Q: Which surface of the target does this 63-residue minibinder cover? The target is an Slp family lipoprotein from a Nitrospirota bacterium.

Target sequence: MKQILNDLLALATCILAAGCSTPSLFPPHVANSSTSLEFGVLQAKPDVFNGRVVQLAGRIIGVEESTGGTLIFAHELPLEKHPVYGPAETSASTPAFAIFYPGKVDPSALWYGNKFVVIALAQGRQTVAVDGIPHREPYVVARCMHVWKTGGYYEIADFPHTSDGYYPLEQETYCAN

Starting binder sequence: EPELEVLDEDNEDADIELLRREYRRYLRYARRFGFRLPRYDGGYYVYLYLPDGHSYRVFVPEQ

The two are predicted to dock like this:
Amino acid sequence: MKQILNDLLALATCILAAGCSTPSLFPPHVANSSTSLEFGVLQAKPDVFNGRVVQLAGRIIGVEESTGGTLIFAHELPLEKHPVYGPAETSASTPAFAIFYPGKVDPSALWYGNKFVVIALAQGRQTVAVDGIPHREPYVVARCMHVWKTGGYYEIADFPHTSDGYYPLEQETYCAN
Amino acid sequence: EPELEVLDEDNEDADIELLRREYRRYLRYARRFGFRLPRYDGGYYVYLYLPDGHSYRVFVPEQ
């Protein structure tokens, strides 16, 4: 095992220690396609960024099935992705945005309050209907979406657990063709 | 309709009628997707998210 230590000094410049911080959520070509963009900037001028590939985090607050995919209505969360629990909640007011995933998403990934990170193509501000109510929000088309089944829990302390500790939360990655 | 108990002191001015409406939406999603929260003594905790972007921790007593 510790033959690895000496060789890793030479490899530390090249090799990601995959277990060092966070496992990659997405294939590298998807992850590398996104650019950094603060959500407040996107929210203020969404049409300026039409065609930009962005990385966003959020929680699901609504779902509408539509032709060719799944429309997800979400609140934005700071882009911080704990490998077990996903993005952290915030006490600040969280703005809304909409995600269209052009494919099937497992029903358990669509639970109210599930947290996610998405790599998506920004497509300006669009009107989407959720529960029959129109909303005009920043709209993105997902390339990949990673979901943690956090379903409405606010903090890690609220997650399901036993006397032996917390259950690992199920999580899944969806990538559109 | 259940009596919702808002737990977060930072949200003391919560609109209880909006919260009840959001809870009914949550229940529709739970039935649609088969989601069930762990039960605690006398009920369960739910986080509800209102259109103003704020989150609310709510205790829902059972029966």

A: The binder's helix lies across the target's strand at I61 to V63 and the neighbouring stretch from P107 to Y112. A binder loop and two strands extend the interface to the target's loops around S93 and Y153. All structures and outcomes here are computed predictions, and none comes from an assay.

Q: With the starting binder as the template, the best design so far, what does R25H do in its helix?

A: It is predicted to impair binding severely. R25 forms a salt bridge with the target's D131 and hydrogen-bonds to the backbone of I61. With histidine, no reliable placement emerges, probably because it is too short and usually uncharged.

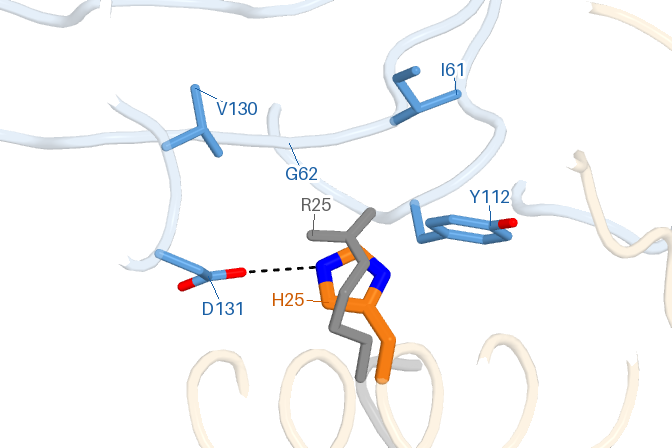
R25H near the target's I61 and D131, with the old side chain in gray, the new one in orange and target residues in blue. Throughout, dashed lines are the polar contacts of just the one model drawn; the text follows the consensus of the predictions, so the two can differ.

Q: What about F33D, at the end of that helix?

A: This swap is predicted to impair binding greatly. F33 rests against the target's V63, P107 and L110, and its backbone hydrogen-bonds to W111. The aspartate design has no trustworthy pose, plausibly because burying a charge in that nonpolar patch is costly.

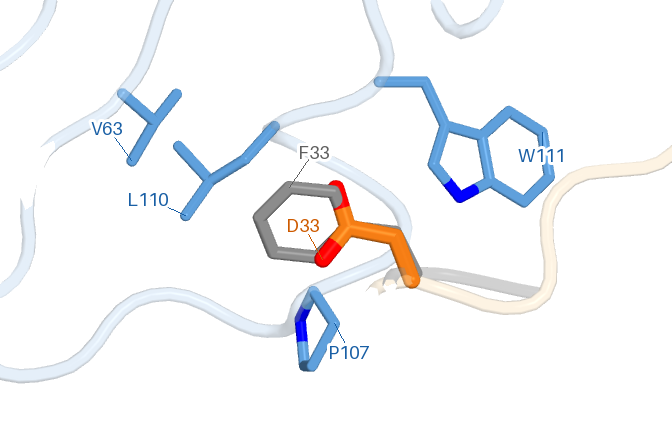
F33D beside the target's V63, P107, L110 and W111.

Q: And P38A, in the loop that follows?

A: Predicted binding is heavily impaired. P38 lies against the target's Y153, and with alanine the binder's position becomes uncertain. Proline may both stiffen the loop and offer a good surface to an aromatic ring.

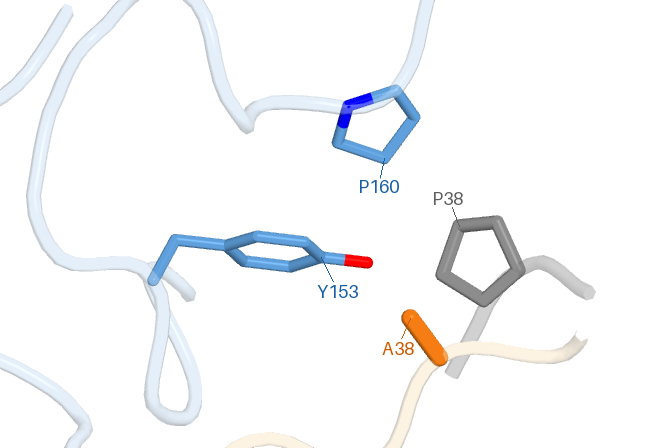
P38A laid onto the template's pose, near the target's Y153 and P160.

Q: How does L48M fare, in the binder's first strand?

A: It is predicted to impair binding. Leucine and methionine both just graze the target's Y112. Elsewhere, the binder's Y49 gains contact with E89 while its F35 leaves G151, so any cost seems indirect.

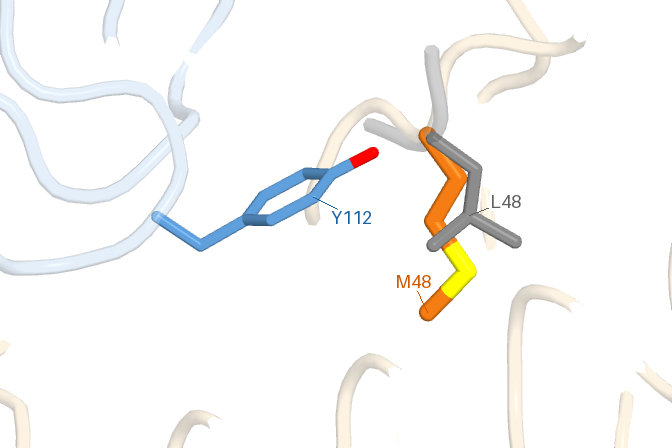
L48M next to the target's Y112.

Q: Back in the helix, what happens with Y29F?

A: The swap is predicted to impair binding sharply. Y29 covers the target's G62 and V63 and hydrogen-bonds to the V63 backbone. Phenylalanine lacks only the hydroxyl, yet yields no dependable pose, which suggests that this group helps anchor the helix.

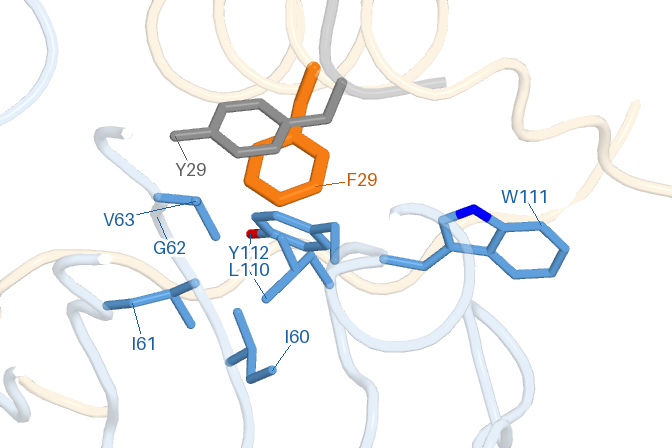
Y29F with the target's G62, V63, L110 and Y112.

Q: And Y29Q?

A: Glutamine is also predicted to impair binding severely. It merely brushes the target's I61, G62, V63 and Y112, without tyrosine's hydrogen bond, and the binder's Y47 loses its contacts with Y154 and D158. A polar tip apparently needs the ring's bulk and reach behind it.

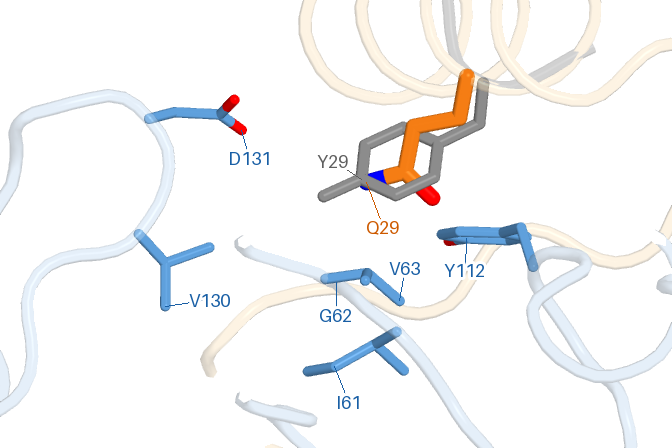
Y29Q near the target's I61, G62, V63 and Y112.

Q: What does Y49R do in the first strand?

A: It is predicted to impair binding substantially. Y49 nestles among the target's R59, I61, Y112 and G113, hydrogen-bonding to E89 and, through its backbone, to Y112. Arginine leaves the complex poorly defined. It could in principle pair with E89, but it likely fills the site badly and brings a positive charge near R59.

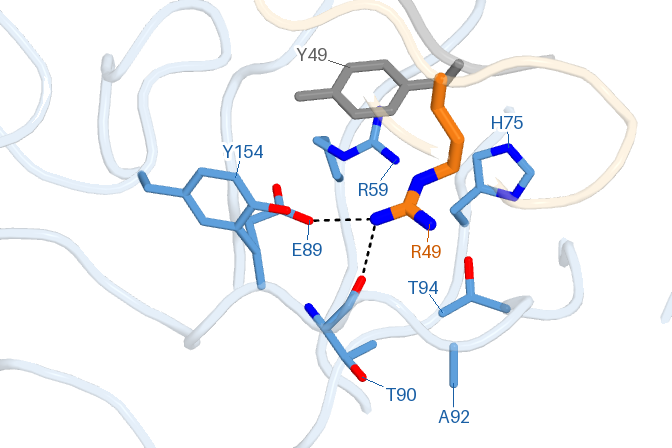
Y49R among the target's R59, H75, E89 and T94.

Q: How about Y29I in the helix?

A: Binding is predicted to be badly impaired. Isoleucine has neither the flat ring that covers the target's G62 and V63 nor a hydroxyl, and no convincing pose results. Taken together, the swaps here suggest that both features matter.

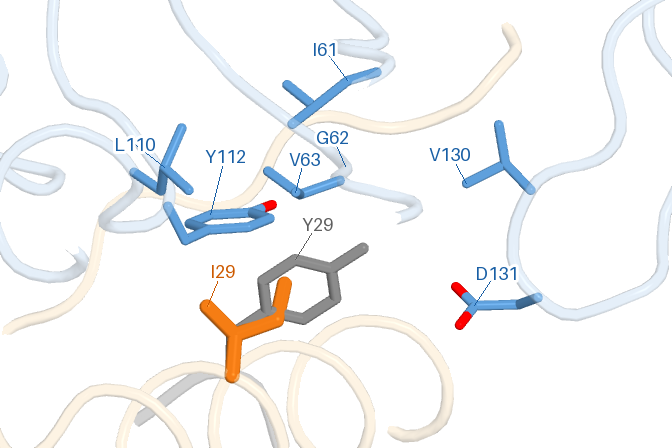
Y29I laid onto the template's pose, near the target's G62, V63 and L110.

Q: What comes of E22M, earlier in the helix?

A: It is predicted to impair binding strongly. E22 leans on the target's Y112 and hydrogen-bonds to it. Methionine has a similar length but is a poor hydrogen-bond partner, which may be why this design cannot be placed reliably.

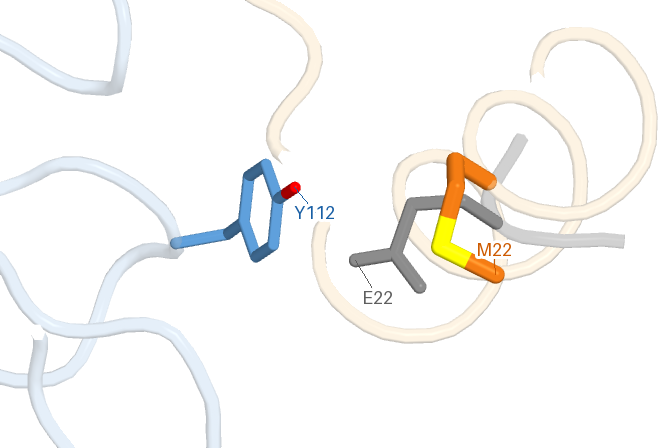
E22M beside the target's Y112.

Q: And N11Q, in a loop before the helix?

A: This design is predicted to improve binding, and it becomes the template. Neither asparagine nor glutamine touches the target consistently, and the binder's Y47 actually loses its hydrogen bond to D158. The contacts do not explain the gain.

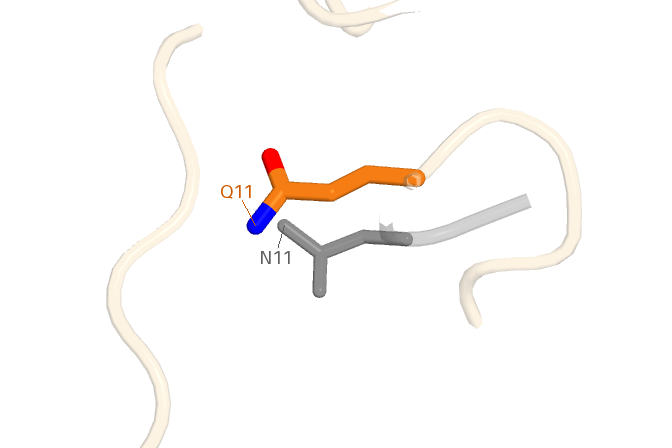
N11Q, with no target residue close enough to be drawn.

Q: With Q11 in place, what does P38Q do?

A: Predicted binding is severely impaired. In this template P38 sits against the target's Y167, and glutamine gives no credible pose. Like alanine, it lacks the ring that may hold this loop in shape.

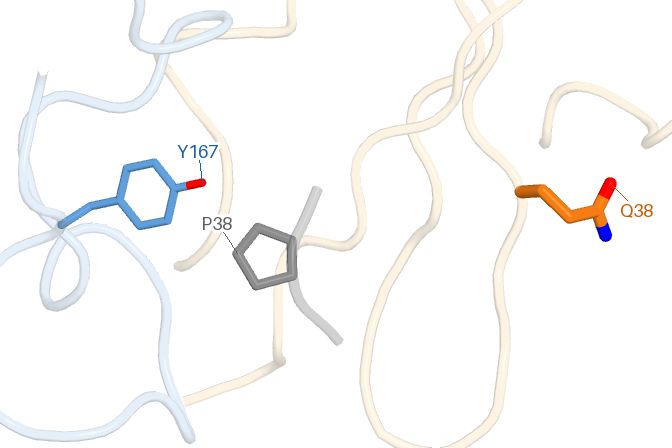
P38Q laid onto the template's pose, near the target's Y167.

Q: What about F35Q, in the same loop?

A: It is predicted to improve binding, so the template now carries N11Q+F35Q. Phenylalanine touches the target's W111 and G151. Glutamine keeps W111, reaches Y112 and hydrogen-bonds to the Y112 backbone. The binder's Y29 also settles against L110 and W111, moving its hydrogen bond from the backbone of V63 to that of L110. The gain may come from this closer fit as a whole.

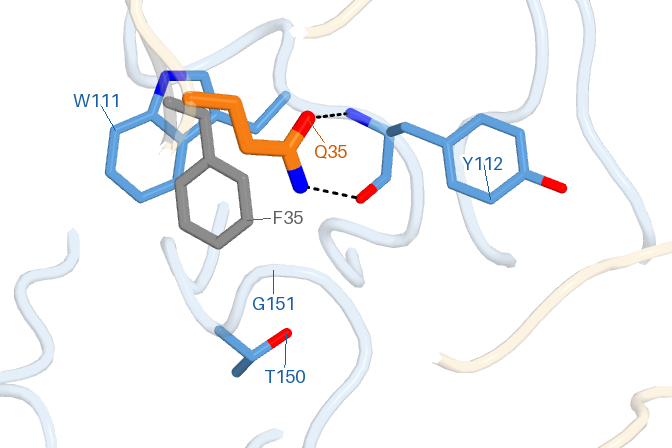
F35Q with the target's W111, Y112 and G151.

Q: How does Y49K fare in the first strand?

A: Lysine is predicted to impair binding greatly. It keeps contact with the target's I61 but gives up R59, E89, Y112 and G113, touching H75 and hydrogen-bonding to the T94 backbone instead. The binder shifts, and its Y29 returns to the V63 backbone. As with arginine, a flexible, positive side chain seems a poor substitute for the ring.

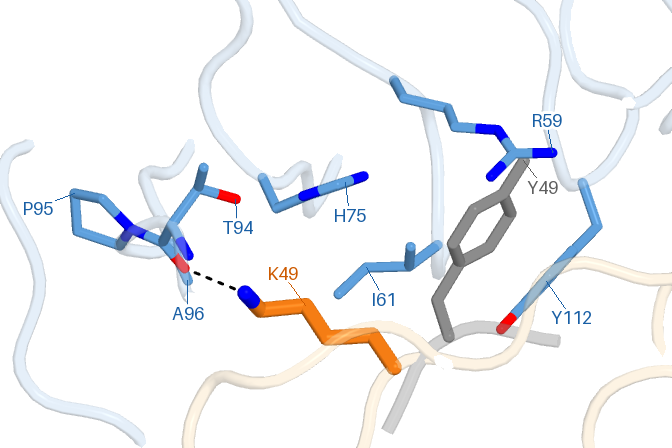
Y49K near the target's I61, H75 and T94.

Q: And Q35M in the loop?

A: That swap is predicted to impair binding. Methionine still lies against the target's W111 and Y112, but the hydrogen bond to the Y112 backbone is gone. The binder's Y45 gains contact with Y153, while its G53 loses a hydrogen bond to R59. A long side chain here may pay off only if it can bond to the backbone beside it.

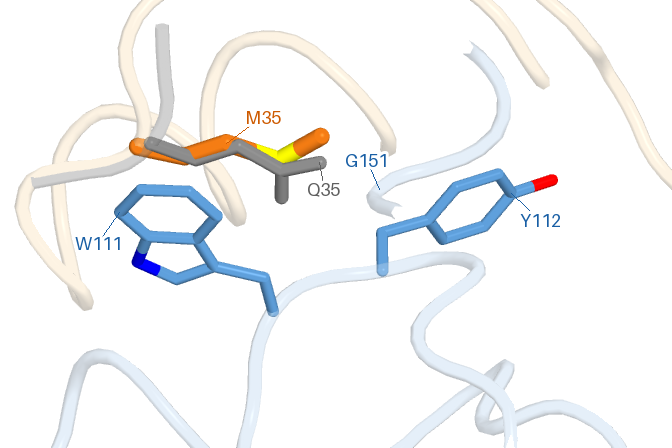
Q35M beside the target's W111 and Y112.

Q: What happens next door with R36I?

A: It is predicted to impair binding drastically. R36 has only a glancing contact with the target's Y167, so the contacts hardly explain why the isoleucine design has no settled pose. A branched, nonpolar residue might disturb the loop.

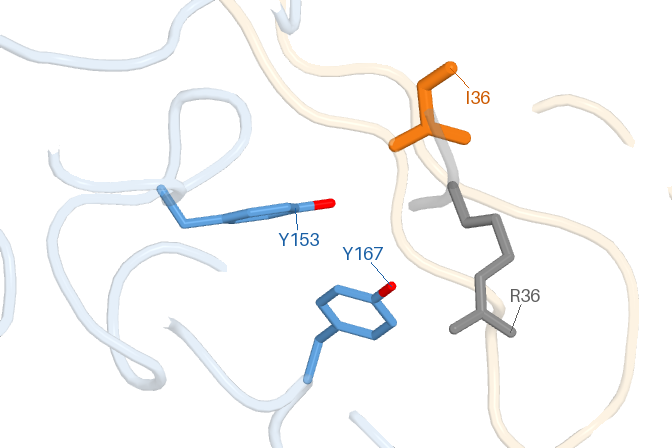
R36I laid onto the template's pose, near the target's Y153 and Y167.

Q: What does F33V do at the helix end?

A: It is predicted to leave binding about unchanged, and the template keeps F33. Valine gives up the target's V63 and L110 but retains P107, touches W111 and preserves the backbone hydrogen bond to it. The binder's S55 gains contacts with Y154, while its E22 and P38 lose packing against target tyrosines. Set beside aspartate on the earlier template, this suggests that being nonpolar matters more here than size.

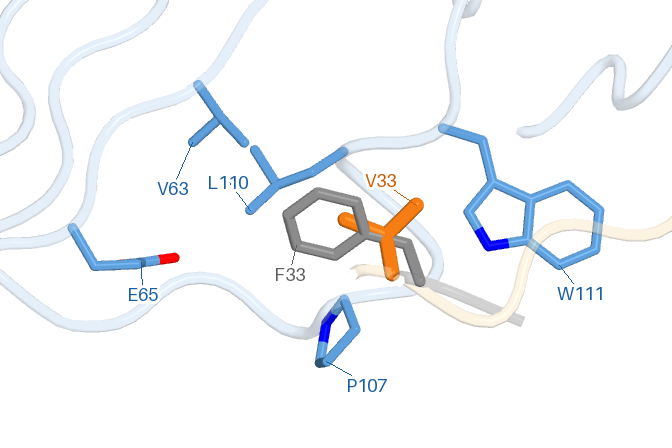
F33V with the target's V63, P107, L110 and W111.

Q: And Q35A, back in the loop?

A: Predicted binding stays roughly level, so Q35 remains. Alanine only skims the target's W111 and loses Y112. The binder shifts, however, and its R36 meets W111 and hydrogen-bonds to the backbones of K149 and G152, while its E22, P38 and Y49 each lose some packing. Glutamine's hydrogen bond thus looks dispensable when a small residue leaves room for another arrangement, which methionine may not.

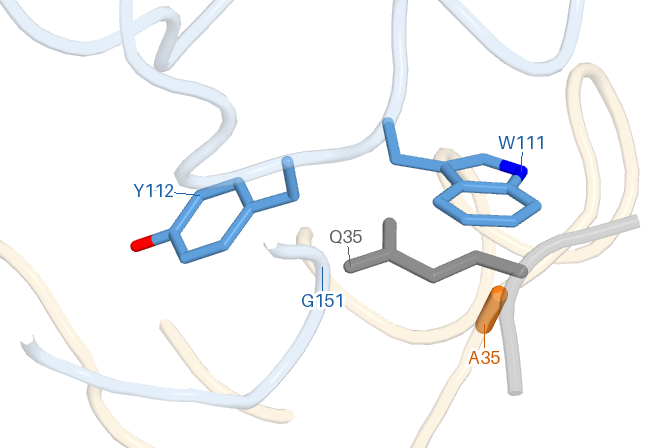
Q35A near the target's W111, Y112 and G151.

Q: How about P38V?

A: Valine is predicted to impair binding severely. P38 now contacts both Y153 and Y167 on the target, and the valine design cannot be positioned with any certainty. Since small, polar and branched replacements all fare poorly, proline's ring and backbone constraint are the likely requirement.

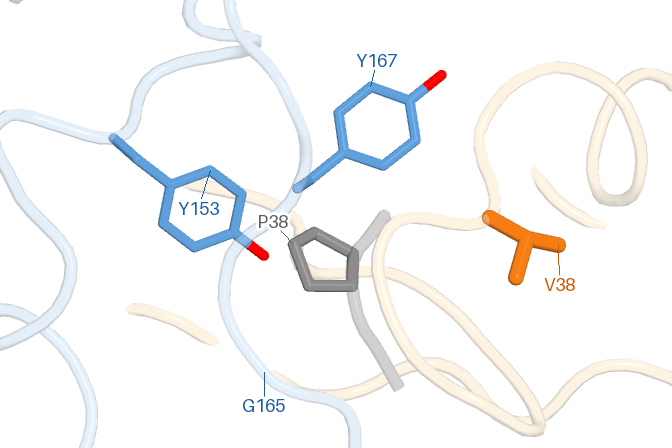
P38V laid onto the template's pose, near the target's Y153 and Y167.

Q: What about R57W, in the binder's second strand?

A: It is predicted to impair binding heavily. R57 forms a salt bridge with the target's D158 in the starting design, but scarcely reaches it in this template. Tryptophan gives no reliable pose. Its bulk or the lost charge could be responsible, though so faint a contact cannot settle the matter.

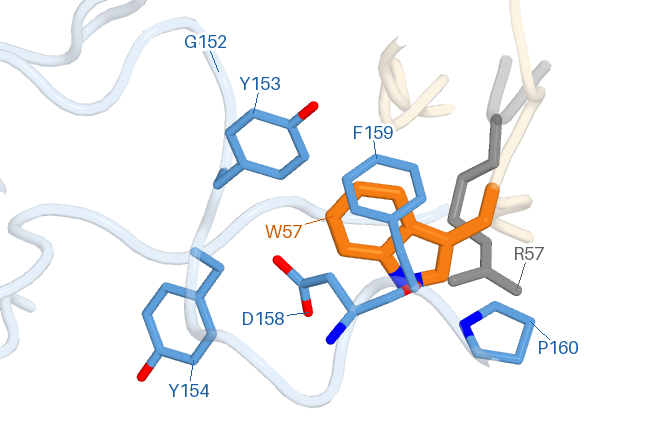
R57W laid onto the template's pose, near the target's Y153, Y154, D158 and F159.

Q: Which design comes out best overall?

A: The one carrying N11Q+F35Q, which is predicted to improve binding greatly over the start and has a confidently modelled interface.

Final binder sequence: EPELEVLDEDQEDADIELLRREYRRYLRYARRFGQRLPRYDGGYYVYLYLPDGHSYRVFVPEQ

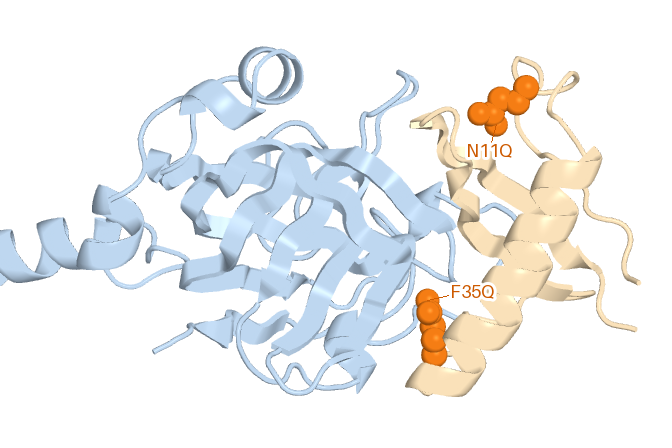
The whole final complex, with the target in pale blue, the binder in pale orange and the side chains that differ from the start as orange spheres.

Q: So what does this target want from a binder?

A: On the binder's helix, the predictions favor glutamate at 22 to hydrogen-bond with the target's Y112, and arginine at 25 to reach D131 and the I61 backbone. Position 29 calls for tyrosine, with its ring over G62 and V63 and its hydroxyl on the target's backbone. Position 33 suits a nonpolar residue against P107, either phenylalanine or valine.

Beyond the helix, they favor glutamine at 35 beside the target's W111 and Y112, with alanine about as good, proline at 38 against Y153 and Y167, and tyrosine at 49 among R59, I61, E89 and Y112. The binder's Y40, Y45 and Y47 gather around the target's F159, and its residues 52 to 54 meet the loop at S93 and T94, but no swap tests them.

The predictions argue against a negative charge at 33, a positive one at 49, methionine at 22 or 35, and giving up R25, Y29 or P38. They also favor Q11 and keeping R36, L48 and R57, so a binder residue with little or no target contact should not be assumed free to change.